# Reading a minibinder's interface with a STAS/SEC14 protein

A phenylalanine on a target helix, surrounded by binder side chains, is the landmark of this site. It belongs to a STAS/SEC14 domain-containing protein from Flavobacteriaceae, paired here with a 64-residue minibinder. All structures and binding outcomes below are computed, not measured.

Target sequence: MKEHKLSFGTILILKPNLAEVIIDEGIVMNEVMVDLYHDFLLSHLEAPFSLIINKKNSYTYTFEAQKIIASLPQIHSMAVLVGSSGALMSTETLIKINEASDWNIKLFRTRPEALEWIESHHEYSLT

Starting binder: NKKEEMKEFLKEMQGTQYIIDEALKSGDLSEEQLKVAFEIFQQFEILYNEYQKEFGDDDSFFFN

Predicted starting complex, target first:
Amino acid sequence: MKEHKLSFGTILILKPNLAEVIIDEGIVMNEVMVDLYHDFLLSHLEAPFSLIINKKNSYTYTFEAQKIIASLPQIHSMAVLVGSSGALMSTETLIKINEASDWNIKLFRTRPEALEWIESHHEYSLT
Amino acid sequence: NKKEEMKEFLKEMQGTQYIIDEALKSGDLSEEQLKVAFEIFQQFEILYNEYQKEFGDDDSFFFN
Repeated sequence: MKEHKLSFGTILILKPNLAEVIIDEGIVMNEVMVDLYHDFLLSHLEAPFSLIINKKNSYTYTFEAQKIIASLPQIHSMAVLVGSSGALMSTETLIKINEASDWNIKLFRTRPEALEWIESHHEYSLT
Repeated sequence: NKKEEMKEFLKEMQGTQYIIDEALKSGDLSEEQLKVAFEIFQQFEILYNEYQKEFGDDDSFFFN
């Protein structure tokens, strides 16, 4: 596991095709930050890859940033860790706003459940 | 505690309102997205008023 710090958060490389993303408290993600984030993922992960989005901290997006945050075709699945009713509400709202994009995304209260879902999803294609 | 739980929820609602407020200014929301926007702003007002009534105002949880 390798930890990488960016100006807006931390990315943990857990496997060649799996990373965990932790955005810093109070960040407003903009398009430039999303571009940097995407460039990082593409240069450090083997496609297709999955993401654990850890909502440990409270952060938000500009409208344009939220439209493109999950737009990489290389993203296979996203498991969102929500530790509070607020994180659950905000994540569900974002998914609703972007429902036309058909994100492969699911919310979890615990990290083990999120990991299990990601791994079963990837392994399904190997059998 | 109840105060910190409400404060965290309100902070998440403010983050969501930030996205919607930008979209409203640009006029890029569909009719269904406008319904979501209205619900969020209504619920925020109700919950924020309840928070202030019970705990008093605390500016420390607003986004910059």

The binder's first helix supplies most of the interface, running from target Ser85, Gly86 and Met89 to that landmark, Phe63. A connecting loop, the second helix and the tail supply the rest. Each design adds a mutation to the running best, initially the starting binder, and is compared with it.

## The connecting loop and first helix

Q: How would binding shift if the binder took on Asp28→Trp?

A: It would probably not shift, and the mutation is not kept. In the loop, Asp28 touches target Phe63 and lies near the like-charged Glu64. Tryptophan removes that charge and also reaches target Lys67, Ile97 and Asn98. However, the binder moves and its Lys11 loses a salt bridge to target Glu25, so gains and losses may cancel.

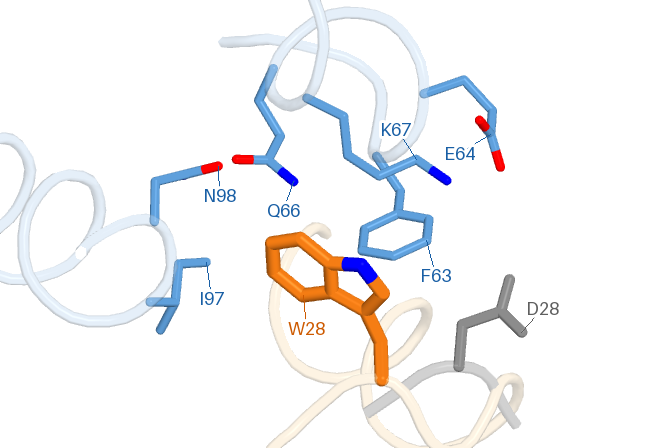
Asp28→Trp, with the old side chain gray, the new one orange, and target residues including Phe63, Lys67 and Ile97 blue. Throughout, dashed lines are the polar contacts of just the one model drawn; a bond that most other predictions lack is treated as absent in the text.

Q: What is the binding consequence of Phe9→Ile?

A: Reduced binding is predicted. Phe9, on the first helix, lies against target Ser85, Gly86 and Met89, whereas isoleucine only grazes Gly86. Glycine leaves the backbone exposed, and a broad ring probably covers it better than a short, branched side chain.

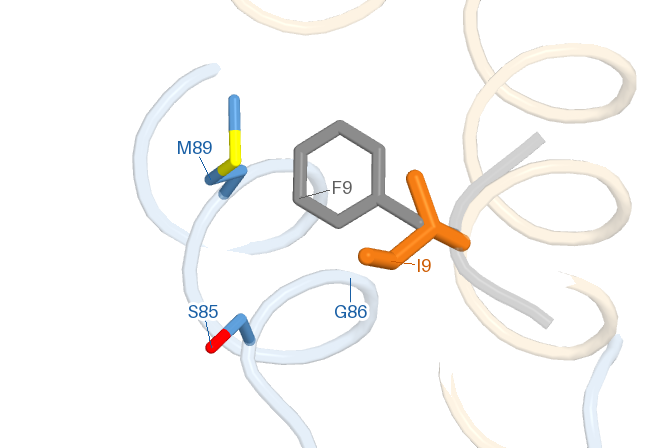
Phe9→Ile beside target Ser85, Gly86 and Met89.

Q: Is Phe9→Lys deleterious to binding?

A: Yes, it is predicted to be. Lysine finds no lasting contact in place of the ring's, and the binder docks differently. A flexible, charged side chain seems a poor partner for target Gly86 and Met89.

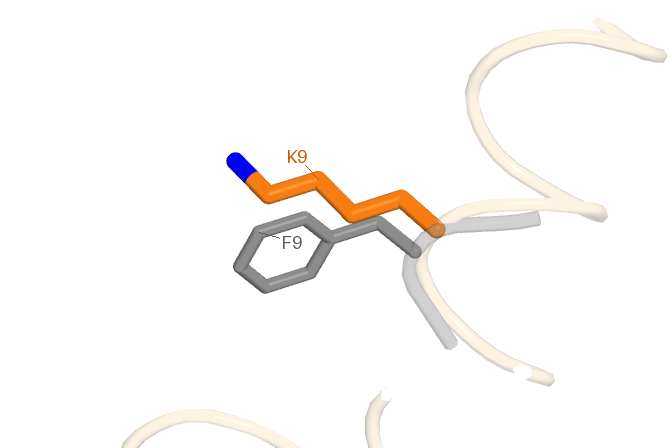
Phe9→Lys, with the old binder overlaid on the new pose and no target residue near enough to draw.

Q: Does the Ile19→Arg design hold onto the target as well as before?

A: No, its modelled hold is weaker. Ile19, on the first helix, nestles among target Tyr61, Phe63 and Gln66. Arginine keeps none of these contacts and the pose changes, probably because this largely aromatic niche accommodates a long, charged group poorly.

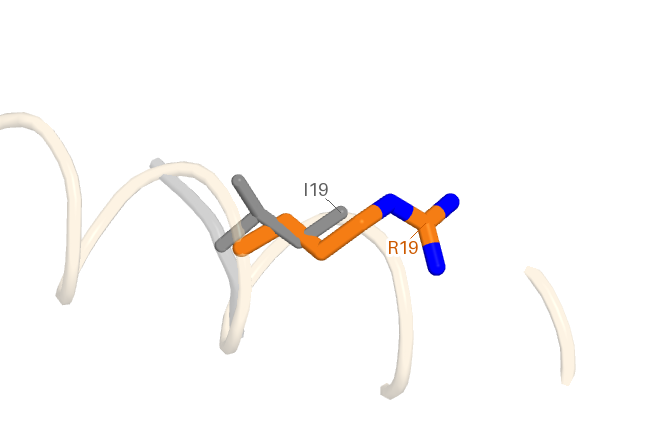
Ile19→Arg, with the old binder overlaid on the new pose.

## The two helices along the target's helical face

Q: Is Gln33→Asp likely to gain or lose affinity?

A: It is likely to lose a great deal. From the second helix, Gln33 rests on target Ile97 and hydrogen-bonds to its backbone. With aspartate, the binder cannot be placed reliably. The explanation is therefore tentative, but aspartate is shorter and lacks glutamine's hydrogen-bond donor.

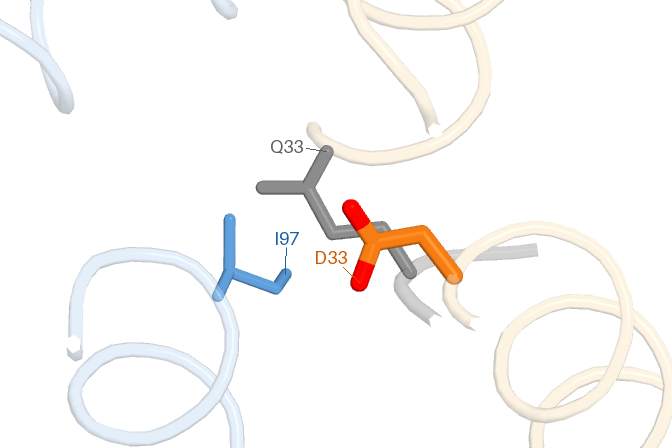
Gln33→Asp, overlaid on the earlier pose beside target Ile97.

Q: How would Thr16→Arg change engagement with the target?

A: It is predicted to weaken engagement. Thr16, midway along the first helix, sits against target Thr93. Arginine has no stable partner and the binder lies differently, suggesting too little room for it.

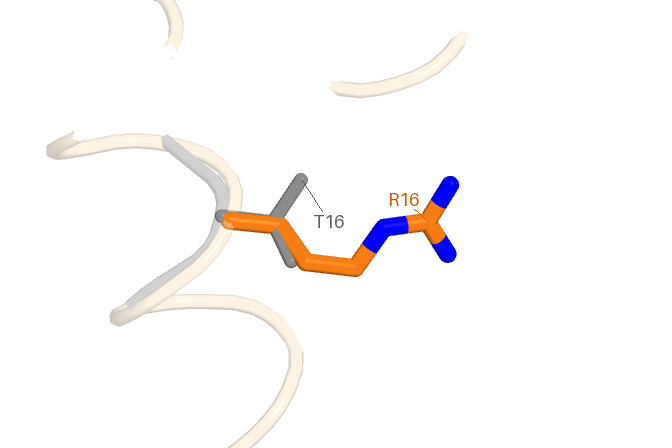
Thr16→Arg, with the old binder superposed on the new pose.

Q: How would binding shift with Glu12→Ser?

A: It would probably weaken sharply. Glu12, on the first helix, hydrogen-bonds to target Ser58 and Ser90 and touches Gly86 and Ala87. The serine design has no dependable pose. Serine is presumably too short to link the target's loop and helix.

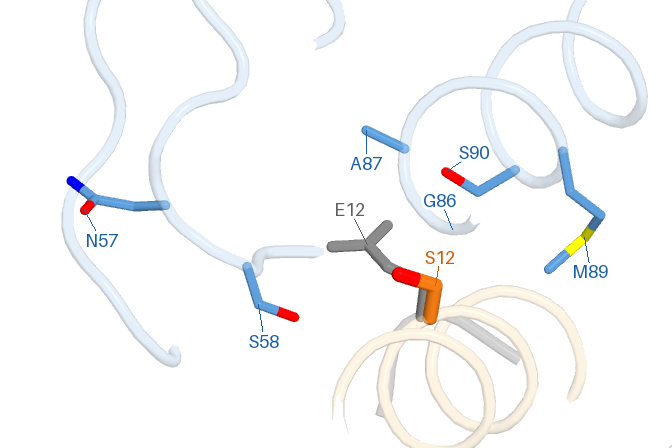
Glu12→Ser among target Ser58, Gly86, Ala87 and Ser90.

Q: What does Gln43→Arg mean for binding?

A: Enhanced binding is predicted, and this design becomes the running best. Gln43, on the second helix, has no persistent contact, and arginine only brushes target Met89. Binder Glu8 gains a hydrogen bond to target Ser84, and the binder's own Phe63 meets target Thr60. Meanwhile, binder Gln33 and Ile40 lose their packing against target Ile97 and Thr93, respectively. These mixed changes do not clearly explain the gain.

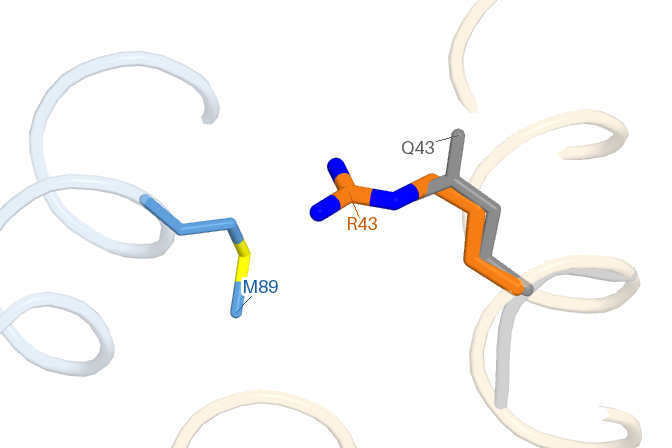
Gln43→Arg beside target Met89.

Q: Is Phe9→His deleterious to binding?

A: Yes, severely so in the prediction. Histidine loses the contacts with target Ser85, Gly86 and Met89, the binder shifts, and its Glu8 lets go of target Ser84. A ring alone appears insufficient when it is smaller and more polar.

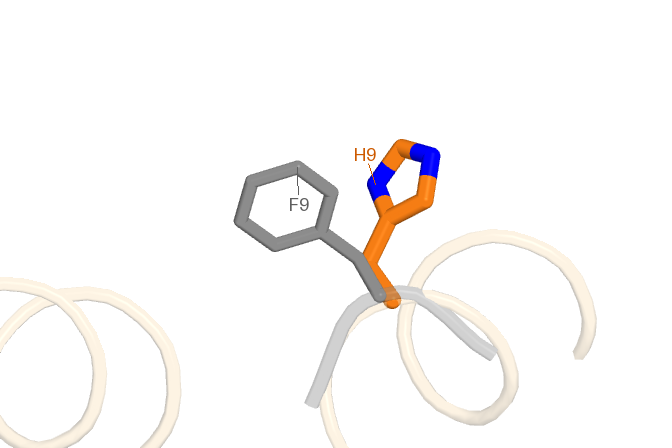
Phe9→His, with the old binder overlaid on the new pose.

Q: Does the Thr16→His design hold on as well as the running best?

A: No, it is expected to hold on far less well. The contact with target Thr93 disappears and the binder docks differently. Like arginine, histidine may be too bulky here.

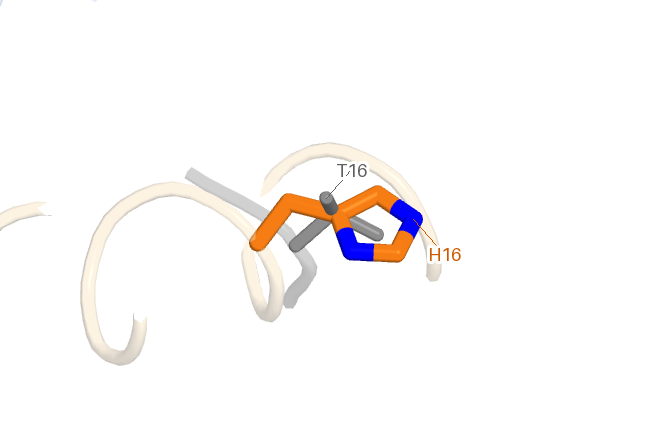
Thr16→His, with the old binder superposed on the new pose.

## Around the target's Phe63

Q: Is Ala23→Glu likely to gain or lose affinity?

A: A large loss is likely. Ala23, late in the first helix, touches target Phe63, and the glutamate design yields no trustworthy placement. Replacing a methyl group with a larger, charged one may crowd the ring.

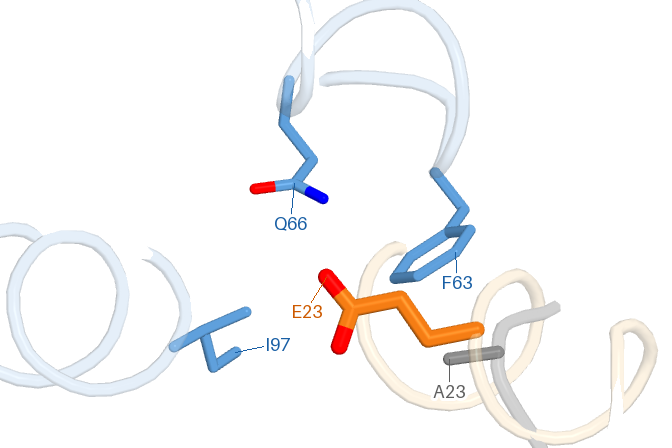
Ala23→Glu, overlaid on the earlier pose near target Phe63, Gln66 and Ile97.

Q: How would Ile19→Met change engagement?

A: It weakens the modelled engagement. Methionine keeps target Tyr61 and Gln66 but trades Phe63 for Leu94. Other binder residues gain packing on target Thr93 and Ile97, while the tail loses target Gly26 and Ser58, and binder Glu8 loses its hydrogen bond. Isoleucine's branched shape may matter as well as its hydrophobicity.

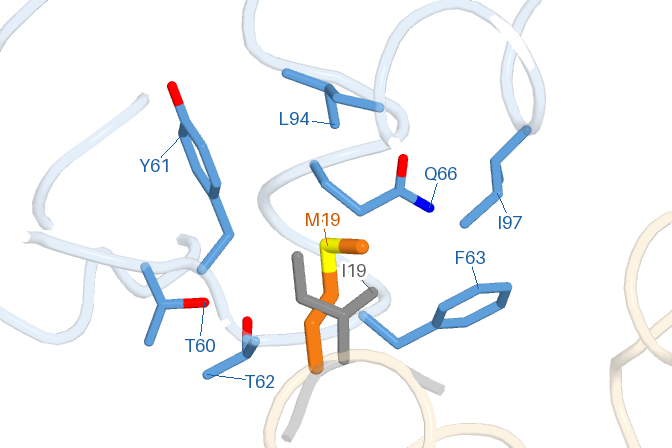
Ile19→Met among target Tyr61, Phe63, Gln66 and Leu94.

## The edges of the interface

Q: How would binding shift with Glu8→Leu?

A: It would probably weaken. Leucine, early in the first helix, cannot reproduce glutamate's hydrogen bond to target Ser84 and finds no substitute contact. Binder Glu12 also loses its packing on target Ser58. This edge seems to suit a polar side chain.

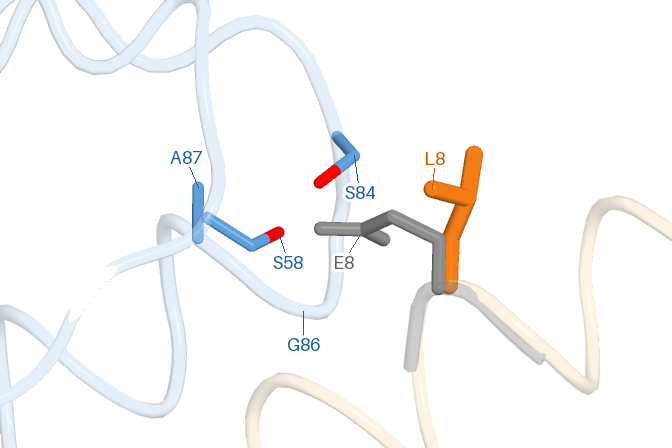
Glu8→Leu near target Ser58, Ser84, Gly86 and Ala87.

Q: What is the binding consequence of Asp28→Tyr?

A: Greatly reduced binding is predicted. Tyrosine retains target Phe63 and adds Lys67, and binder Ile20 meets target Thr93. But binder Gly15 loses its backbone hydrogen bond to target Thr60, Glu8 its bond to target Ser84, and Lys11 its packing on target Ser58. As with tryptophan, local gains accompany distant losses, though the contacts do not settle why tyrosine fares so much worse.

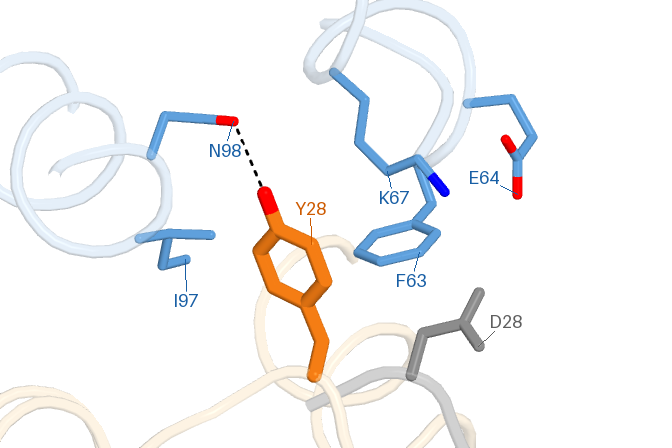
Asp28→Tyr near target Phe63, Glu64 and Lys67.

Q: Is Phe9→Ile deleterious now that the binder carries Arg43?

A: Yes, the prediction is again unfavorable. Isoleucine touches target Gly86 but misses Ser85 and Met89, and binder Glu8 loses its bond to target Ser84. Arg43 apparently does not compensate for the missing ring.

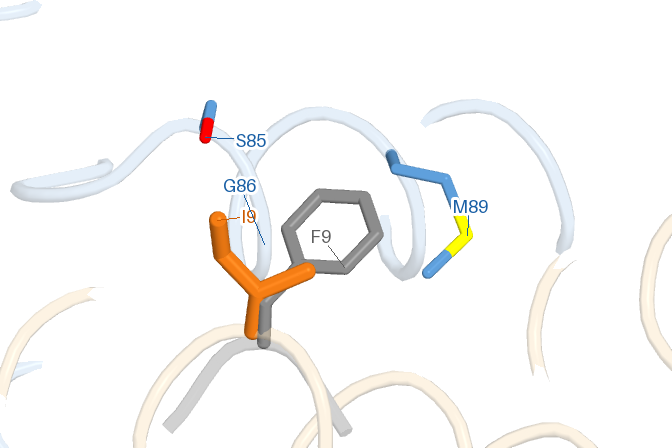
Phe9→Ile against target Ser85, Gly86 and Met89.

## Along the target's backbone and serines

Q: Does the Gly15→Thr design hold on as well as before?

A: Yes, and far better in the prediction, so it becomes the running best, with Arg43 retained. Threonine preserves glycine's backbone hydrogen bond to target Thr60 and adds packing against Tyr59 and Thr60. Nearby on the first helix, Thr16 meets target Ser90, while Ile19 gains contact with target Leu94 and a backbone hydrogen bond to target Gln66.

The side chain plausibly fills a space that glycine leaves empty. The gain comes even though binder Glu8 loses its bond to target Ser84, and binder Glu12 its packing on target Ser58 and Ala87, so those contacts appear dispensable.

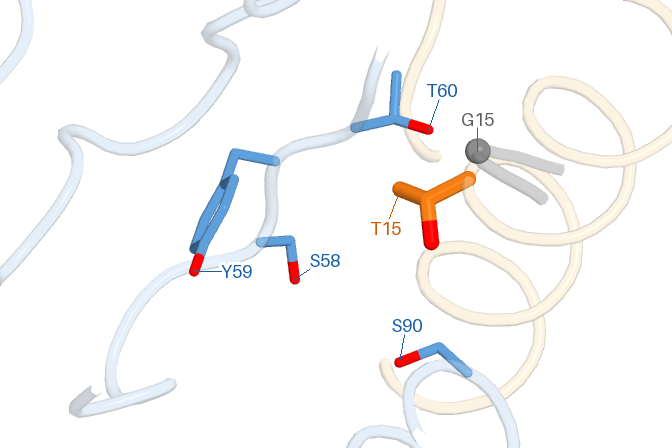
Gly15→Thr beside target Ser58, Tyr59, Thr60 and Ser90.

Q: Is Phe9→Asp likely to gain or lose affinity?

A: It is likely to lose heavily. Aspartate still touches target Ser85 and Gly86 and even hydrogen-bonds to their backbone, but it gives up Met89. Bonds around target Ser90 rearrange, binder Ile19 loses its bond to target Gln66, and binder Ser26 leaves target Phe63. New hydrogen bonds seem unable to replace broad nonpolar coverage.

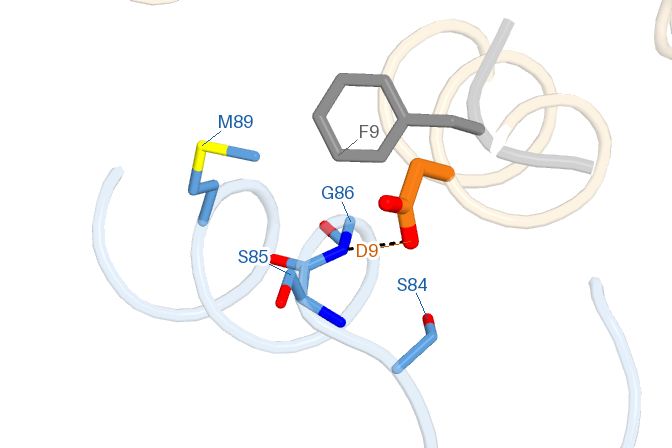
Phe9→Asp near target Ser84, Ser85, Gly86 and Met89.

Q: How would Glu12→Asp change engagement?

A: It greatly weakens the computed engagement. The hydrogen bonds to target Ser58 and Ser90 vanish, along with the Gly86 contact, and the binder adopts another pose. Aspartate has the same charge but is one methylene shorter, which, like the serine result, suggests that reach matters.

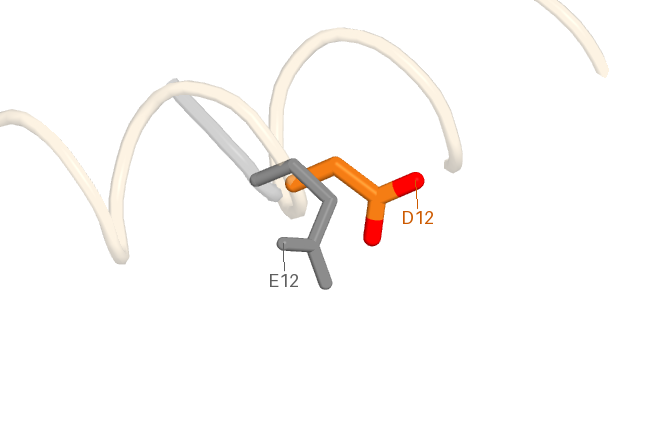
Glu12→Asp, with the old binder overlaid on the new pose.

Q: How would binding shift with Gln33→Trp?

A: It would probably weaken greatly. In the running best, Gln33 hydrogen-bonds to the backbone of target Lys96 and Ile97 and leans on Ile97. Tryptophan makes no lasting contact, and the binder sits differently. Together with the aspartate result, this suggests a preference for a slender, neutral amide.

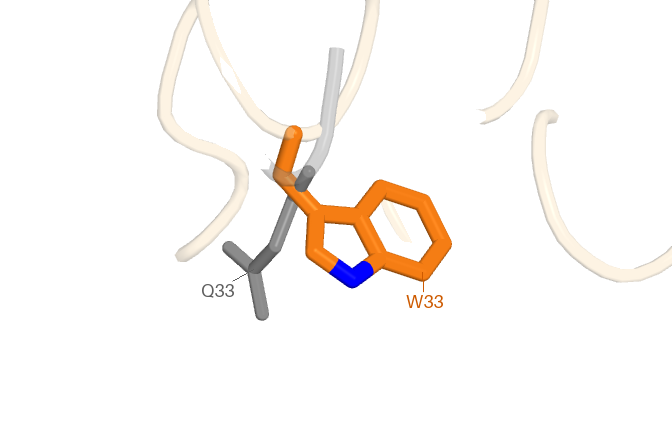
Gln33→Trp, with the old binder superposed on the new pose.

## The whole interface

The best design overall carries Gly15→Thr and Gln43→Arg. It is predicted to bind far better than the starting binder, and its interface is modelled with confidence.

Final binder: NKKEEMKEFLKEMQTTQYIIDEALKSGDLSEEQLKVAFEIFQRFEILYNEYQKEFGDDDSFFFN

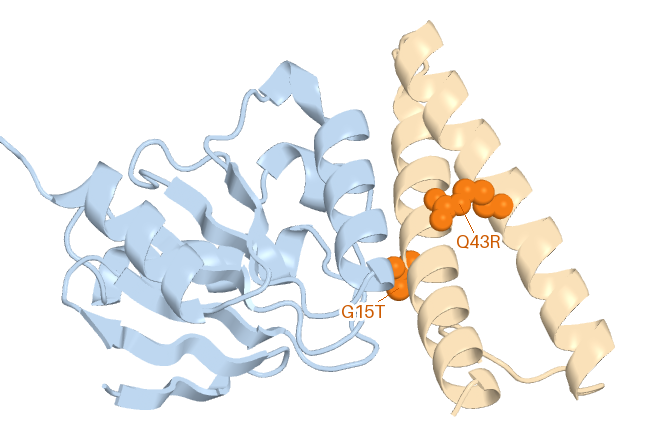
The final complex, with the target pale blue, the binder pale orange, and the side chains from Gly15→Thr and Gln43→Arg as orange spheres.

The predictions favor a binder whose first helix carries the interface. Position 9 suits a large, nonpolar ring over target Gly86 and Met89, and position 12 a glutamate long enough to link target Ser58 and Ser90. Compact threonines suit position 15, against target Tyr59 and Thr60, and position 16, against target Ser90 and Thr93. Position 19 suits a branched hydrophobic residue beside target Tyr61 and Leu94. Alanine is preferred to glutamate at 23, and glutamate to leucine at 8. On the second helix, the predictions favor Gln33 for bonding to the target's backbone and, for less clear reasons, Arg43.

They argue against charge at binder positions 9, 19 and 23, bulk at 16, shorter side chains at 12, and an acid or large ring at 33. Aromatic residues at 28 add local contacts without improving predicted binding, so a new contact is best judged alongside what the rest of the interface gives up.